# A nanobody against a Devosia plasmid stabilization protein

We start with a nanobody of 121 residues, modelled against a plasmid stabilization protein from an unclassified Devosia. The target sequence may be just one domain of that protein.

Target: MKVILTEPAEADLEDIADFIAQDNAARAESFVAEIIERCLSLGEAPERHVVYARVLHQDIRRCPYGAYLIFYAVEGDNVEITRVIHGARDYARIFFPEED

Starting nanobody: QVQLVESGGGLVQAGGSLRLSCAASGRTDGIAISGWFRQAPGKEREFVAVVFWEDGSTDYAHSVKGRFTISRDNAKNTVYLQMNSLKPEDTAVYYCAVNRALRGGRTRAYWGQGTQVTVSS

This is the structural model for those sequences.
């Protein structure tokens, strides 16, 4: 299947790259490339990872990569990457943002 | 449009146990991850524990790992926090939170009103 990075996922990858690049620009580039390669691998047997949530008739799945979690869904003939987050550090900020 | 009702807080001696409950009602389809957070006076709200709704996997803050257990009952739309070996530094208002996954990768968070836990020495 074709793998598509959504705008939120692209922004997530930029944030990850910026965070790492504060200390090591070359590692920021190589790490983001590793995550993208992992995302592209989801085009093969995309149903192999656990379901994170079921929204109507769509399964949203999560795939681990080190301390990171890759969230994706099958949309038509495509695998769409919806978010890439750091697990324990990002739960509050990503899943439970404070409201007003 | 999710309402969260917390219960189970109170006063307990150090070394004791409490079990918090958080029942979700309203639009509960698509609940993906639930959690407990706490806030002591003069401090920022901090992460305590999360549970992923579909597979039941969990994660914890370092300060509570091994003492606290989060769980859920999908049929009742309820998340629990079992707190054992309580310490005075666990004293805080505990908040339940729920994340609903929506179409297009969007999410929505809902928070409870909080329940006071006080651990006396």
């Amino acid at each position: 299947m074709k793998v598509i990075l959504t705008e939120p996922a692209e922004a997530d990858l930029e944030d990850i790259a910026d965070f790492i690049a504060q200390d090591n620009a070359a590692r920021a580039e190589s790490f983001v490339a590793e995550i993208i390669e992992r995302c592209l691998s989801l085009g093969e047997a995309p149903e192999r990872h656990v379901v994170y949530a079921r929204v109507l008739h769509q399964d949203i799945r999560r795939c681990p990569y080190g301390a990171y979690l890759i969230f994706y869904a099958v949309e038509g003939d495509n695998v769409e990457i919806t978010r890439v987050i750091h697990g324990a550090r990002d739960y509050a900020r990503i899943f439970f943002p404070e409201e007003d | 449009q999710v309402q969260l009702v917390e219960s189970g807080g109170g006063l307990v001696q150090a070394g004791g146990s409490l079990r918090l409950s958080c029942a979700a009602s309203g639009r509960t389809d698509g609940i993906a991850i639930s959690g407990w957070f706490r806030q002591a006076p003069g401090k920022e709200r901090e992460f305590v524990a999360v549970v992923f709704w579909e597979d039941g996997s969990t994660d914890y803050a370092h300060s509570v790992k091994g003492r606290f257990t989060i769980s859920r009952d999908n049929a009742k739309n309820t998340v629990y926090l079992q707190m054992n070996s309580l310490k005075p530094e666990d004293t805080a208002v505990y908040y339940c939170a729920v994340n609903r996954a929506l179409r297009g990768g969007r999410t929505r968070a809902y928070w409870g009103q909080g329940t006071q836990v006080t651990v006396s020495s």

Residues are numbered sequentially along each chain, without an antibody numbering scheme. Every structure and binding effect we discuss is inferred by computation, and none is observed in an experiment.

The nanobody sits across two neighboring patches. On one, the target presents Tyr91, Phe95 and Phe96 from a helix and the loop after it, and these meet the binder's Ile33, Val50, Asn99 and framework aromatics. On the other, target strand residues Tyr52, Arg54 and Arg62 face mainly CDR2, while Arg103 of CDR3 reaches the target's Val55 and Leu56.

In each round we compare a variant with the reference, the best design so far. Mutations are always in the binder.

## 1. Ile33 to Leu

Changing Ile33 to Leu in CDR1 is expected to enhance affinity. Isoleucine touches the target's Tyr52, Tyr91, Phe95 and Phe96, whereas leucine keeps only the phenylalanines. So a wider reach does not explain the gain. Perhaps leucine, which branches farther from the backbone, fits those rings more comfortably. This variant becomes the reference.

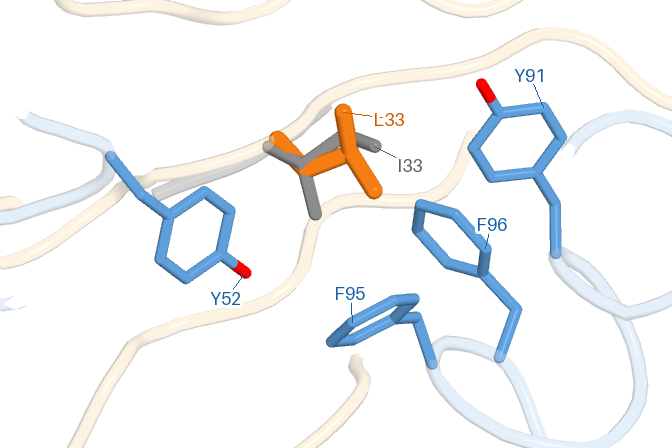
Ile33 to Leu, with the old side chain in gray, the new one in orange, and target Tyr52, Tyr91, Phe95 and Phe96 in blue. Throughout, dashed lines are the polar contacts of just the one model drawn; the text goes by what most predictions agree on, which may be fewer bonds.

## 2. Arg103 to Pro

With Arg103 to Pro in CDR3, the design scores about level with the reference. Both side chains rest against the target's Val55 and Leu56. These neighbors are nonpolar, which suggests that arginine offers them its hydrocarbon stem and that its charge matters little. We keep Arg103.

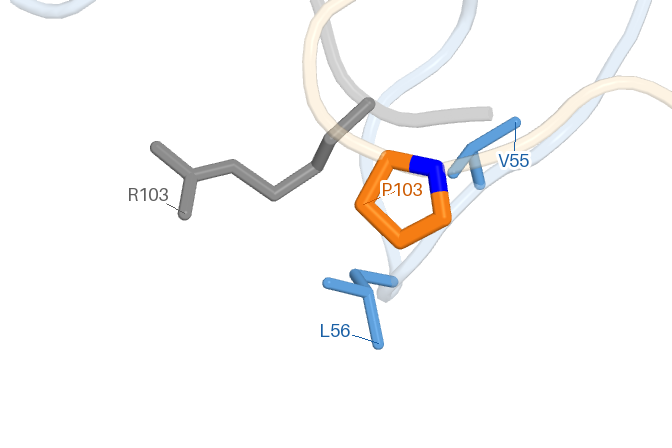
Arg103 to Pro beside target Val55 and Leu56.

## 3. Ala32 to Ile

For Ala32 to Ile in CDR1, the predicted effect is strongly negative. Alanine lies against the target's Tyr52, but with isoleucine the nanobody can no longer be placed reliably. We have no trustworthy new contacts to inspect, though a branched side chain may simply be too bulky here. Alanine stays.

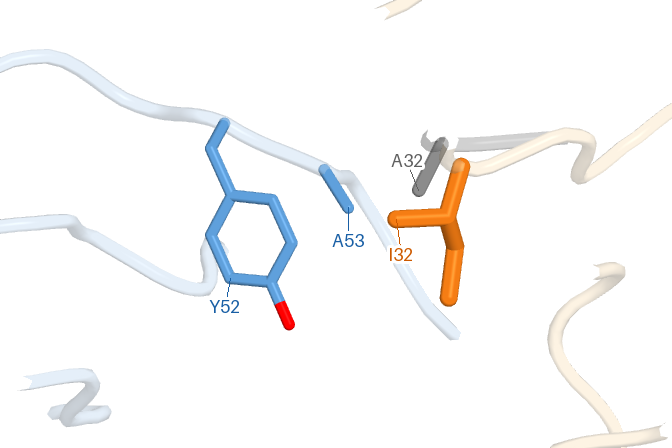
Ala32 to Ile near target Tyr52 and Ala53.

## 4. Ala101 to Pro

Ala101 to Pro, in CDR3, scores far above the reference. Alanine only grazes the target's Tyr52, Ala53 and Val55, while proline settles against Tyr52 and Ala53. Its ring plausibly fills a shallow space and steadies the loop.

Elsewhere, binder Thr107 picks up target Pro97. Binder Asn99 loses its nonpolar contact with target Phe95, Arg103 leaves target Leu56, and Trp111 loses a hydrogen bond to the backbone of target Pro97. We carry Pro101 forward alongside Leu33.

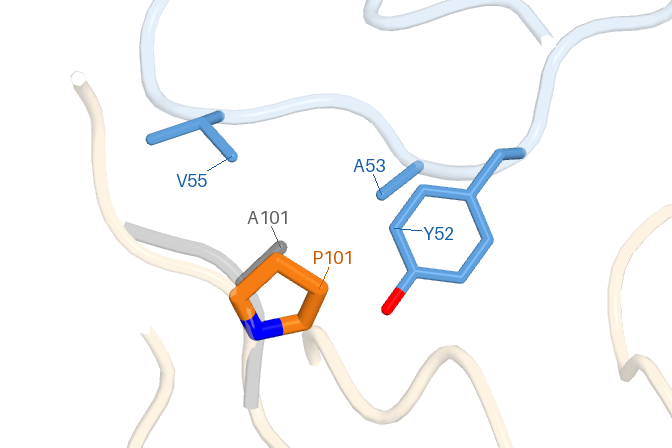
Ala101 to Pro with target Tyr52, Ala53 and Val55.

## 5. Val50 to Phe and Phe52 to Tyr

Together, Val50 to Phe and Phe52 to Tyr in CDR2 are expected to reduce affinity. Phe50 meets the same target residues as valine, Tyr91 and Phe96. The binder's new Tyr52 still touches the target's Tyr52 and Arg62, but exchanges its nonpolar contact with target Tyr91 for a hydrogen bond.

Binder Leu33 gains target Tyr52, and framework Phe47 loses target Ala88. Crowding around Tyr91 is possible, but we cannot say which mutation is responsible. Neither is kept.

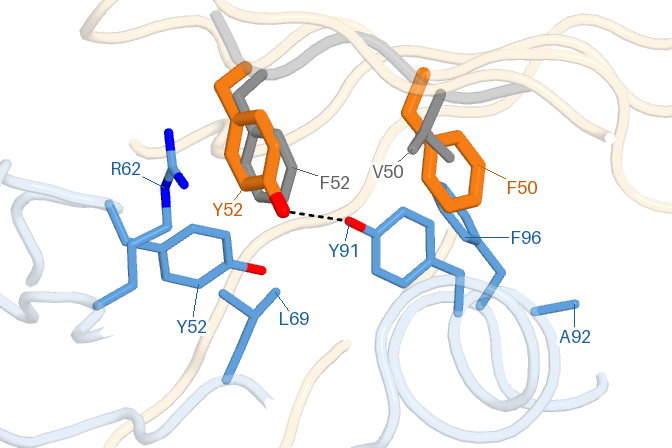
Val50 to Phe and Phe52 to Tyr among target Tyr52, Arg62, Tyr91 and Phe96.

## 6. Glu54 to Arg

Glu54 to Arg in CDR2 makes little predicted difference. The glutamate forms a salt bridge with the target's own Arg54, and reversing the charge removes it while preserving contact with target Val51. Binder Asp55 now touches target Val50, and Arg103 regains target Leu56. Either the bridge is worth little or these contacts offset its loss. The reference retains Glu54.

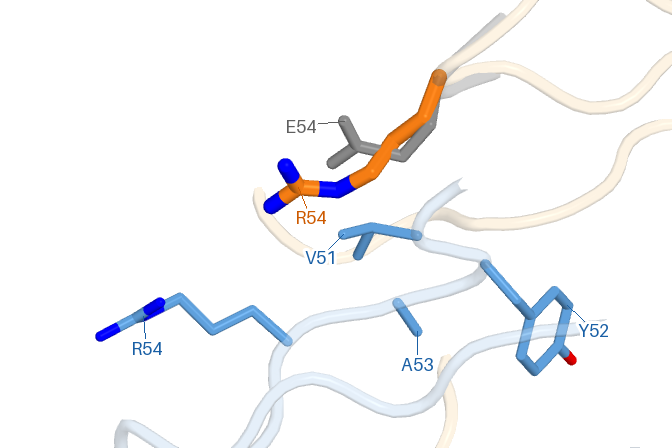
Glu54 to Arg beside target Val51, Tyr52, Ala53 and Arg54.

## 7. Pro101 to Leu

Pro101 to Leu is expected to hurt a great deal. Proline sits against the target's Tyr52 and Ala53, whereas the leucine variant yields no dependable binding arrangement. Since proline outperforms both the smaller alanine and the larger leucine, this position probably needs its compact shape, its backbone constraint, or both. Proline remains.

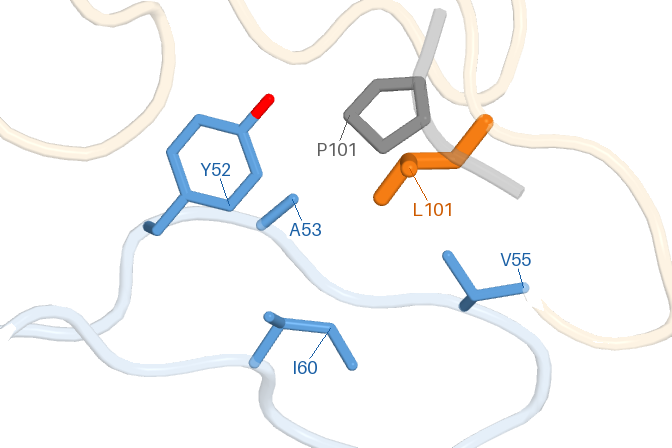
Pro101 to Leu near target Tyr52, Ala53, Val55 and Ile60.

## 8. Asp59 to Gly

When we change Asp59 to Gly in CDR2, the design scores below the reference. Aspartate both lies against the target's Tyr91 and hydrogen-bonds to it, a natural pairing of carboxylate and hydroxyl. Glycine has no side chain and makes no lasting contact with the target, which likely accounts for the drop. We leave it behind.

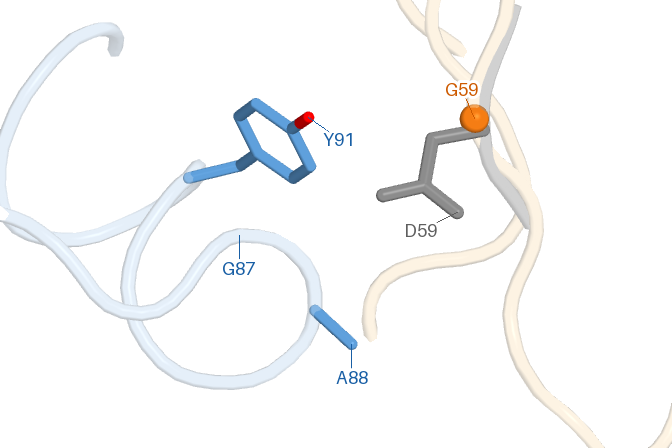
Asp59 to Gly with target Gly87, Ala88 and Tyr91.

## 9. Asp59 to Leu

At the same position, Asp59 to Leu is expected to reduce affinity sharply. Leucine still touches the target's Tyr91 but cannot hydrogen-bond to it. Binder Leu33 gains target Tyr52 and Arg103 gains target Leu56, without rescuing the design.

Both replacements lose the hydrogen bond, so we infer that it matters. Leucine may pay an extra price for putting a nonpolar group beside the tyrosine's hydroxyl. Asp59 stays.

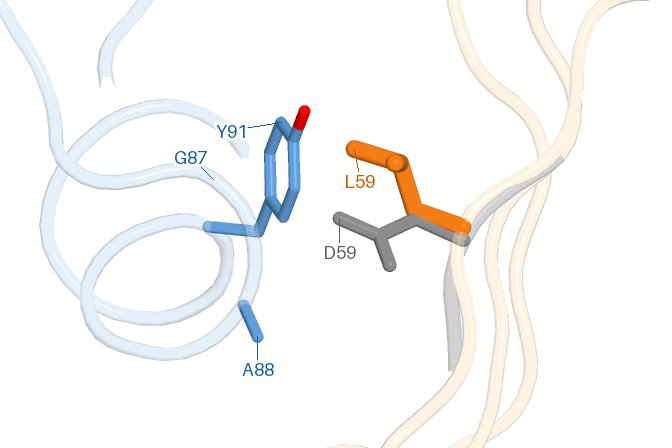
Asp59 to Leu with target Gly87, Ala88 and Tyr91.

## 10. Asn99 to Gly

The predicted effect of Asn99 to Gly in CDR3 is negative. Asparagine hydrogen-bonds to the target's Tyr52 and to the backbone of Phe95, and it leans on Phe96, tying the two patches together. Glycine merely brushes the phenylalanines.

Binder Thr107 also loses target Pro97. A new backbone hydrogen bond from binder Gly105 to target Arg83, and contact between Arg103 and target Leu56, apparently fail to compensate. We retain the asparagine.

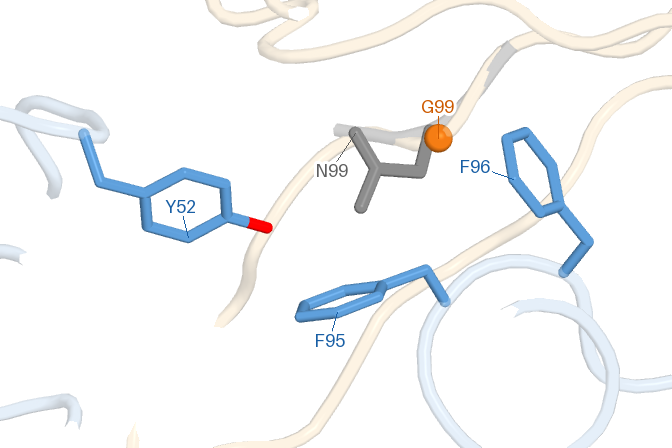
Asn99 to Gly among target Tyr52, Phe95 and Phe96.

## 11. Leu102 to Ile

Leu102 to Ile in CDR3 is expected neither to help nor to hurt. Leucine skims the target's Val55 and Ile60, and isoleucine skims only Val55, while binder Arg103 picks up target Leu56. A conservative swap at so light a contact seems to change little. The reference is unchanged.

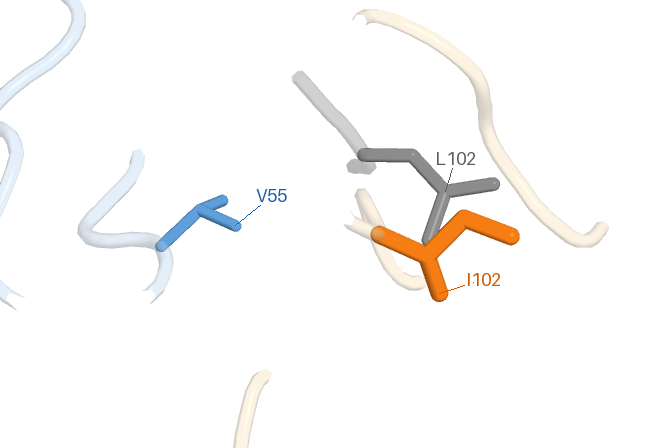
Leu102 to Ile next to target Val55.

## 12. Glu54 to Arg and Thr107 to Ser

Combining Glu54 to Arg with Thr107 to Ser in CDR3 is expected to help. As before, the new arginine keeps target Val51 and forfeits the salt bridge. Serine, a methyl group smaller than threonine, holds on to target Phe95 but releases Pro97. Binder Asn99 trades its hydrogen bond to the backbone of target Phe95 for nonpolar contact with that residue, and Arg103 reaches target Leu56.

Glu54 to Arg alone was neutral on this same reference, which points to the serine, either by itself or in partnership. It may let CDR3 settle better around Phe95. Both mutations enter the reference.

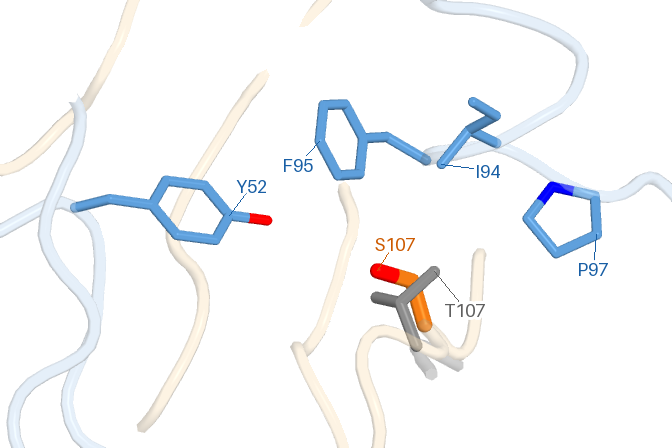
Thr107 to Ser with target Tyr52, Ile94, Phe95 and Pro97.

## 13. Arg54 to Tyr and Ser107 to Asp

Arg54 to Tyr together with Ser107 to Asp scores far below the reference. Where arginine touches just the target's Val51, tyrosine spreads over Val51, Tyr52, Ala53 and Arg54. Aspartate, in place of serine's firm contact with target Phe95, only grazes Phe95 and Tyr52.

Binder Ala32 gains target Ala53, Asp55 gains target Val50, and Asn99 recovers its hydrogen bond to the target backbone. These additions do not explain the decline. A charge beside aromatic rings may be costly, but the mutations are not separated here, and we discard both.

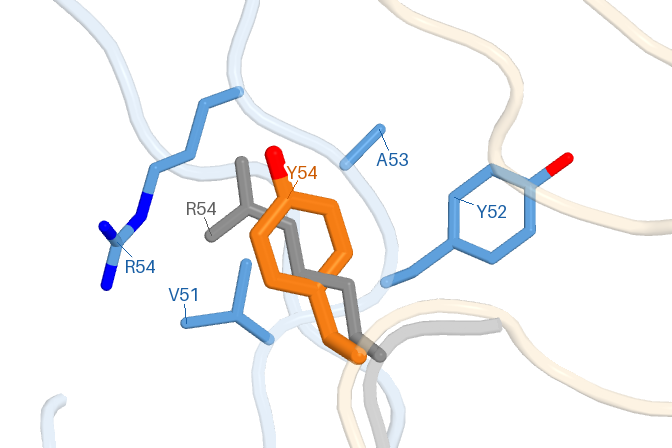
Arg54 to Tyr against target Val51, Tyr52, Ala53 and Arg54.

## 14. Ser34 to Tyr and Arg103 to Phe

We expect Ser34 to Tyr in CDR1, paired with Arg103 to Phe, to reduce affinity. Tyrosine, like serine, is only in slight contact with the target's Phe96. Phenylalanine gives up arginine's contact with target Leu56 and just brushes Val55.

Binder Leu33 gains target Tyr52, and Asn99 regains its hydrogen bond to the backbone of target Phe95. Neither new ring finds a snug site, though either could be behind the loss. The reference stands.

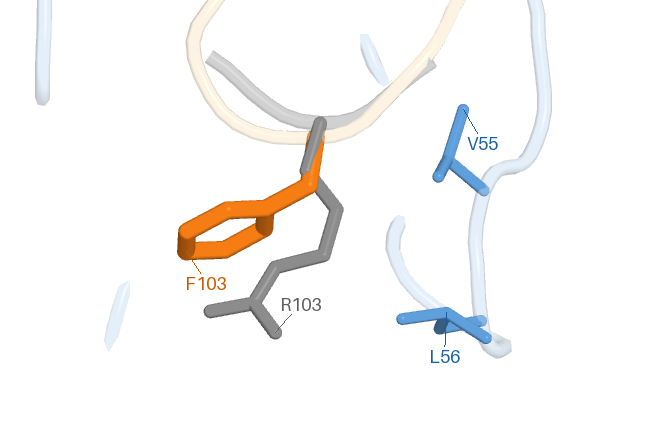
Arg103 to Phe beside target Val55 and Leu56.

## 15. Ala32 to Glu

Ala32 to Glu is expected to hurt. Glutamate keeps alanine's contact with the target's Tyr52 and extends to Ala53, which binder Arg54 now touches too. Yet its charge finds no salt-bridge partner on the target. With both isoleucine and glutamate scoring below alanine, limited room is a reasonable common explanation. We stay with Ala32.

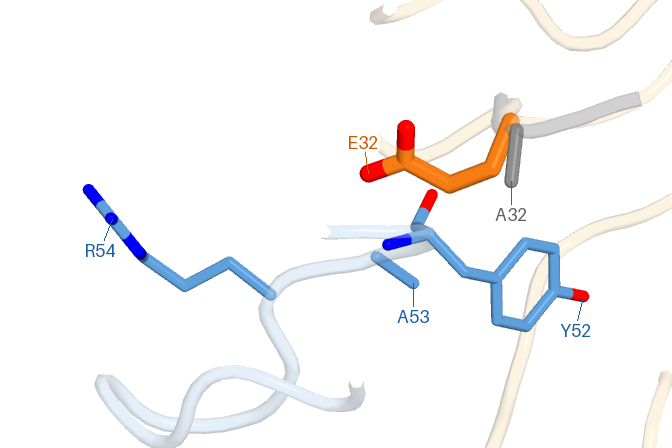
Ala32 to Glu near target Tyr52, Ala53 and Arg54.

## 16. Leu33 to Ala and Leu102 to Asn

For Leu33 to Ala with Leu102 to Asn, the predicted effect is large and negative. In the reference, Leu33 nestles against the target's Phe95 and Phe96, and Leu102 lightly touches Val55. With both replaced, the position of the nanobody becomes uncertain. Stripping nonpolar surface from the aromatic patch is a plausible cause, but the polar residue at 102 could contribute. Both leucines remain.

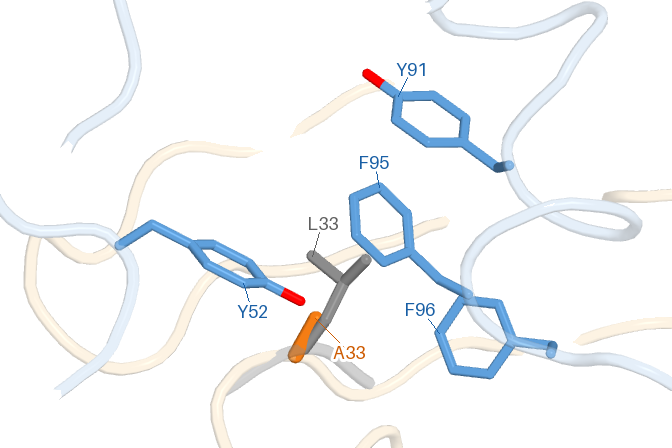
Leu33 to Ala among target Tyr52, Tyr91, Phe95 and Phe96.

## 17. Arg108 to Lys

Arg108 to Lys in CDR3 scores essentially the same as the reference. Arginine forms a salt bridge with the target's Asp100, and lysine forms one with neighboring Glu99. The target's acidic tail seems to accommodate either positive side chain. We keep arginine.

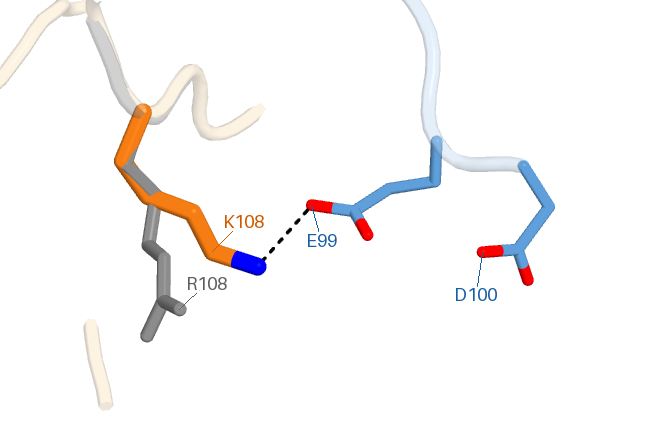
Arg108 to Lys with target Glu99 and Asp100.

## What this target wants from a binder

The best design overall comes from round 12 and carries Ile33 to Leu, Glu54 to Arg, Ala101 to Pro and Thr107 to Ser. It scores far above the starting nanobody, and its interface is predicted with confidence.

Final nanobody: QVQLVESGGGLVQAGGSLRLSCAASGRTDGIALSGWFRQAPGKEREFVAVVFWRDGSTDYAHSVKGRFTISRDNAKNTVYLQMNSLKPEDTAVYYCAVNRPLRGGRSRAYWGQGTQVTVSS

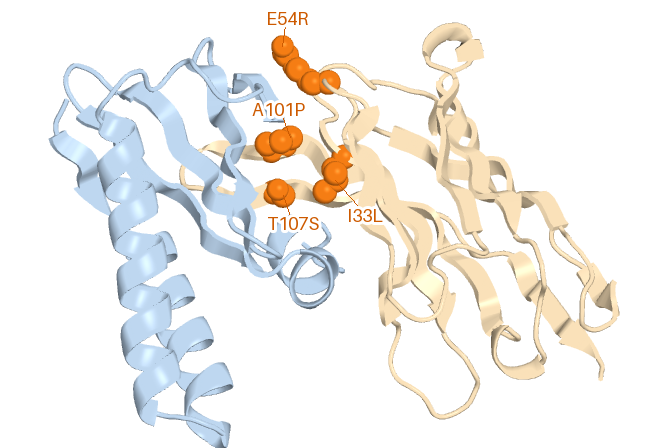
The final complex, with the target in pale blue, the binder in pale orange, and side chains that differ from the start as orange spheres.

The predictions favor a close nonpolar fit around the target's Tyr91, Phe95 and Phe96. Binder Leu33, Val50 and Phe52 supply it, along with framework Phe37, Phe47 and Trp111, which these rounds leave untested. Against the target's Tyr52 and Ala53, they favor compact side chains, with alanine at binder position 32 and proline at 101.

They also favor precisely placed polar groups: binder Asp59 for target Tyr91, and Asn99 for target Tyr52. Binder Asp55 and Ser57 engage target Arg62, though neither is varied. A small serine suits position 107 beside target Phe95, at least in the company of binder Arg54.

The edges look more forgiving. Binder position 54 accepts glutamate or arginine, 102 leucine or isoleucine, 103 arginine or proline, and 108 arginine or lysine.

What the predictions discourage is enlarging position 32, replacing Pro101, or removing the hydrogen-bonding side chains at 59 and 99. Every variant that adds an aromatic ring also scores lower, although each carries a second mutation. On this surface, the predictions favor a side chain that fits over one that simply reaches more of the target.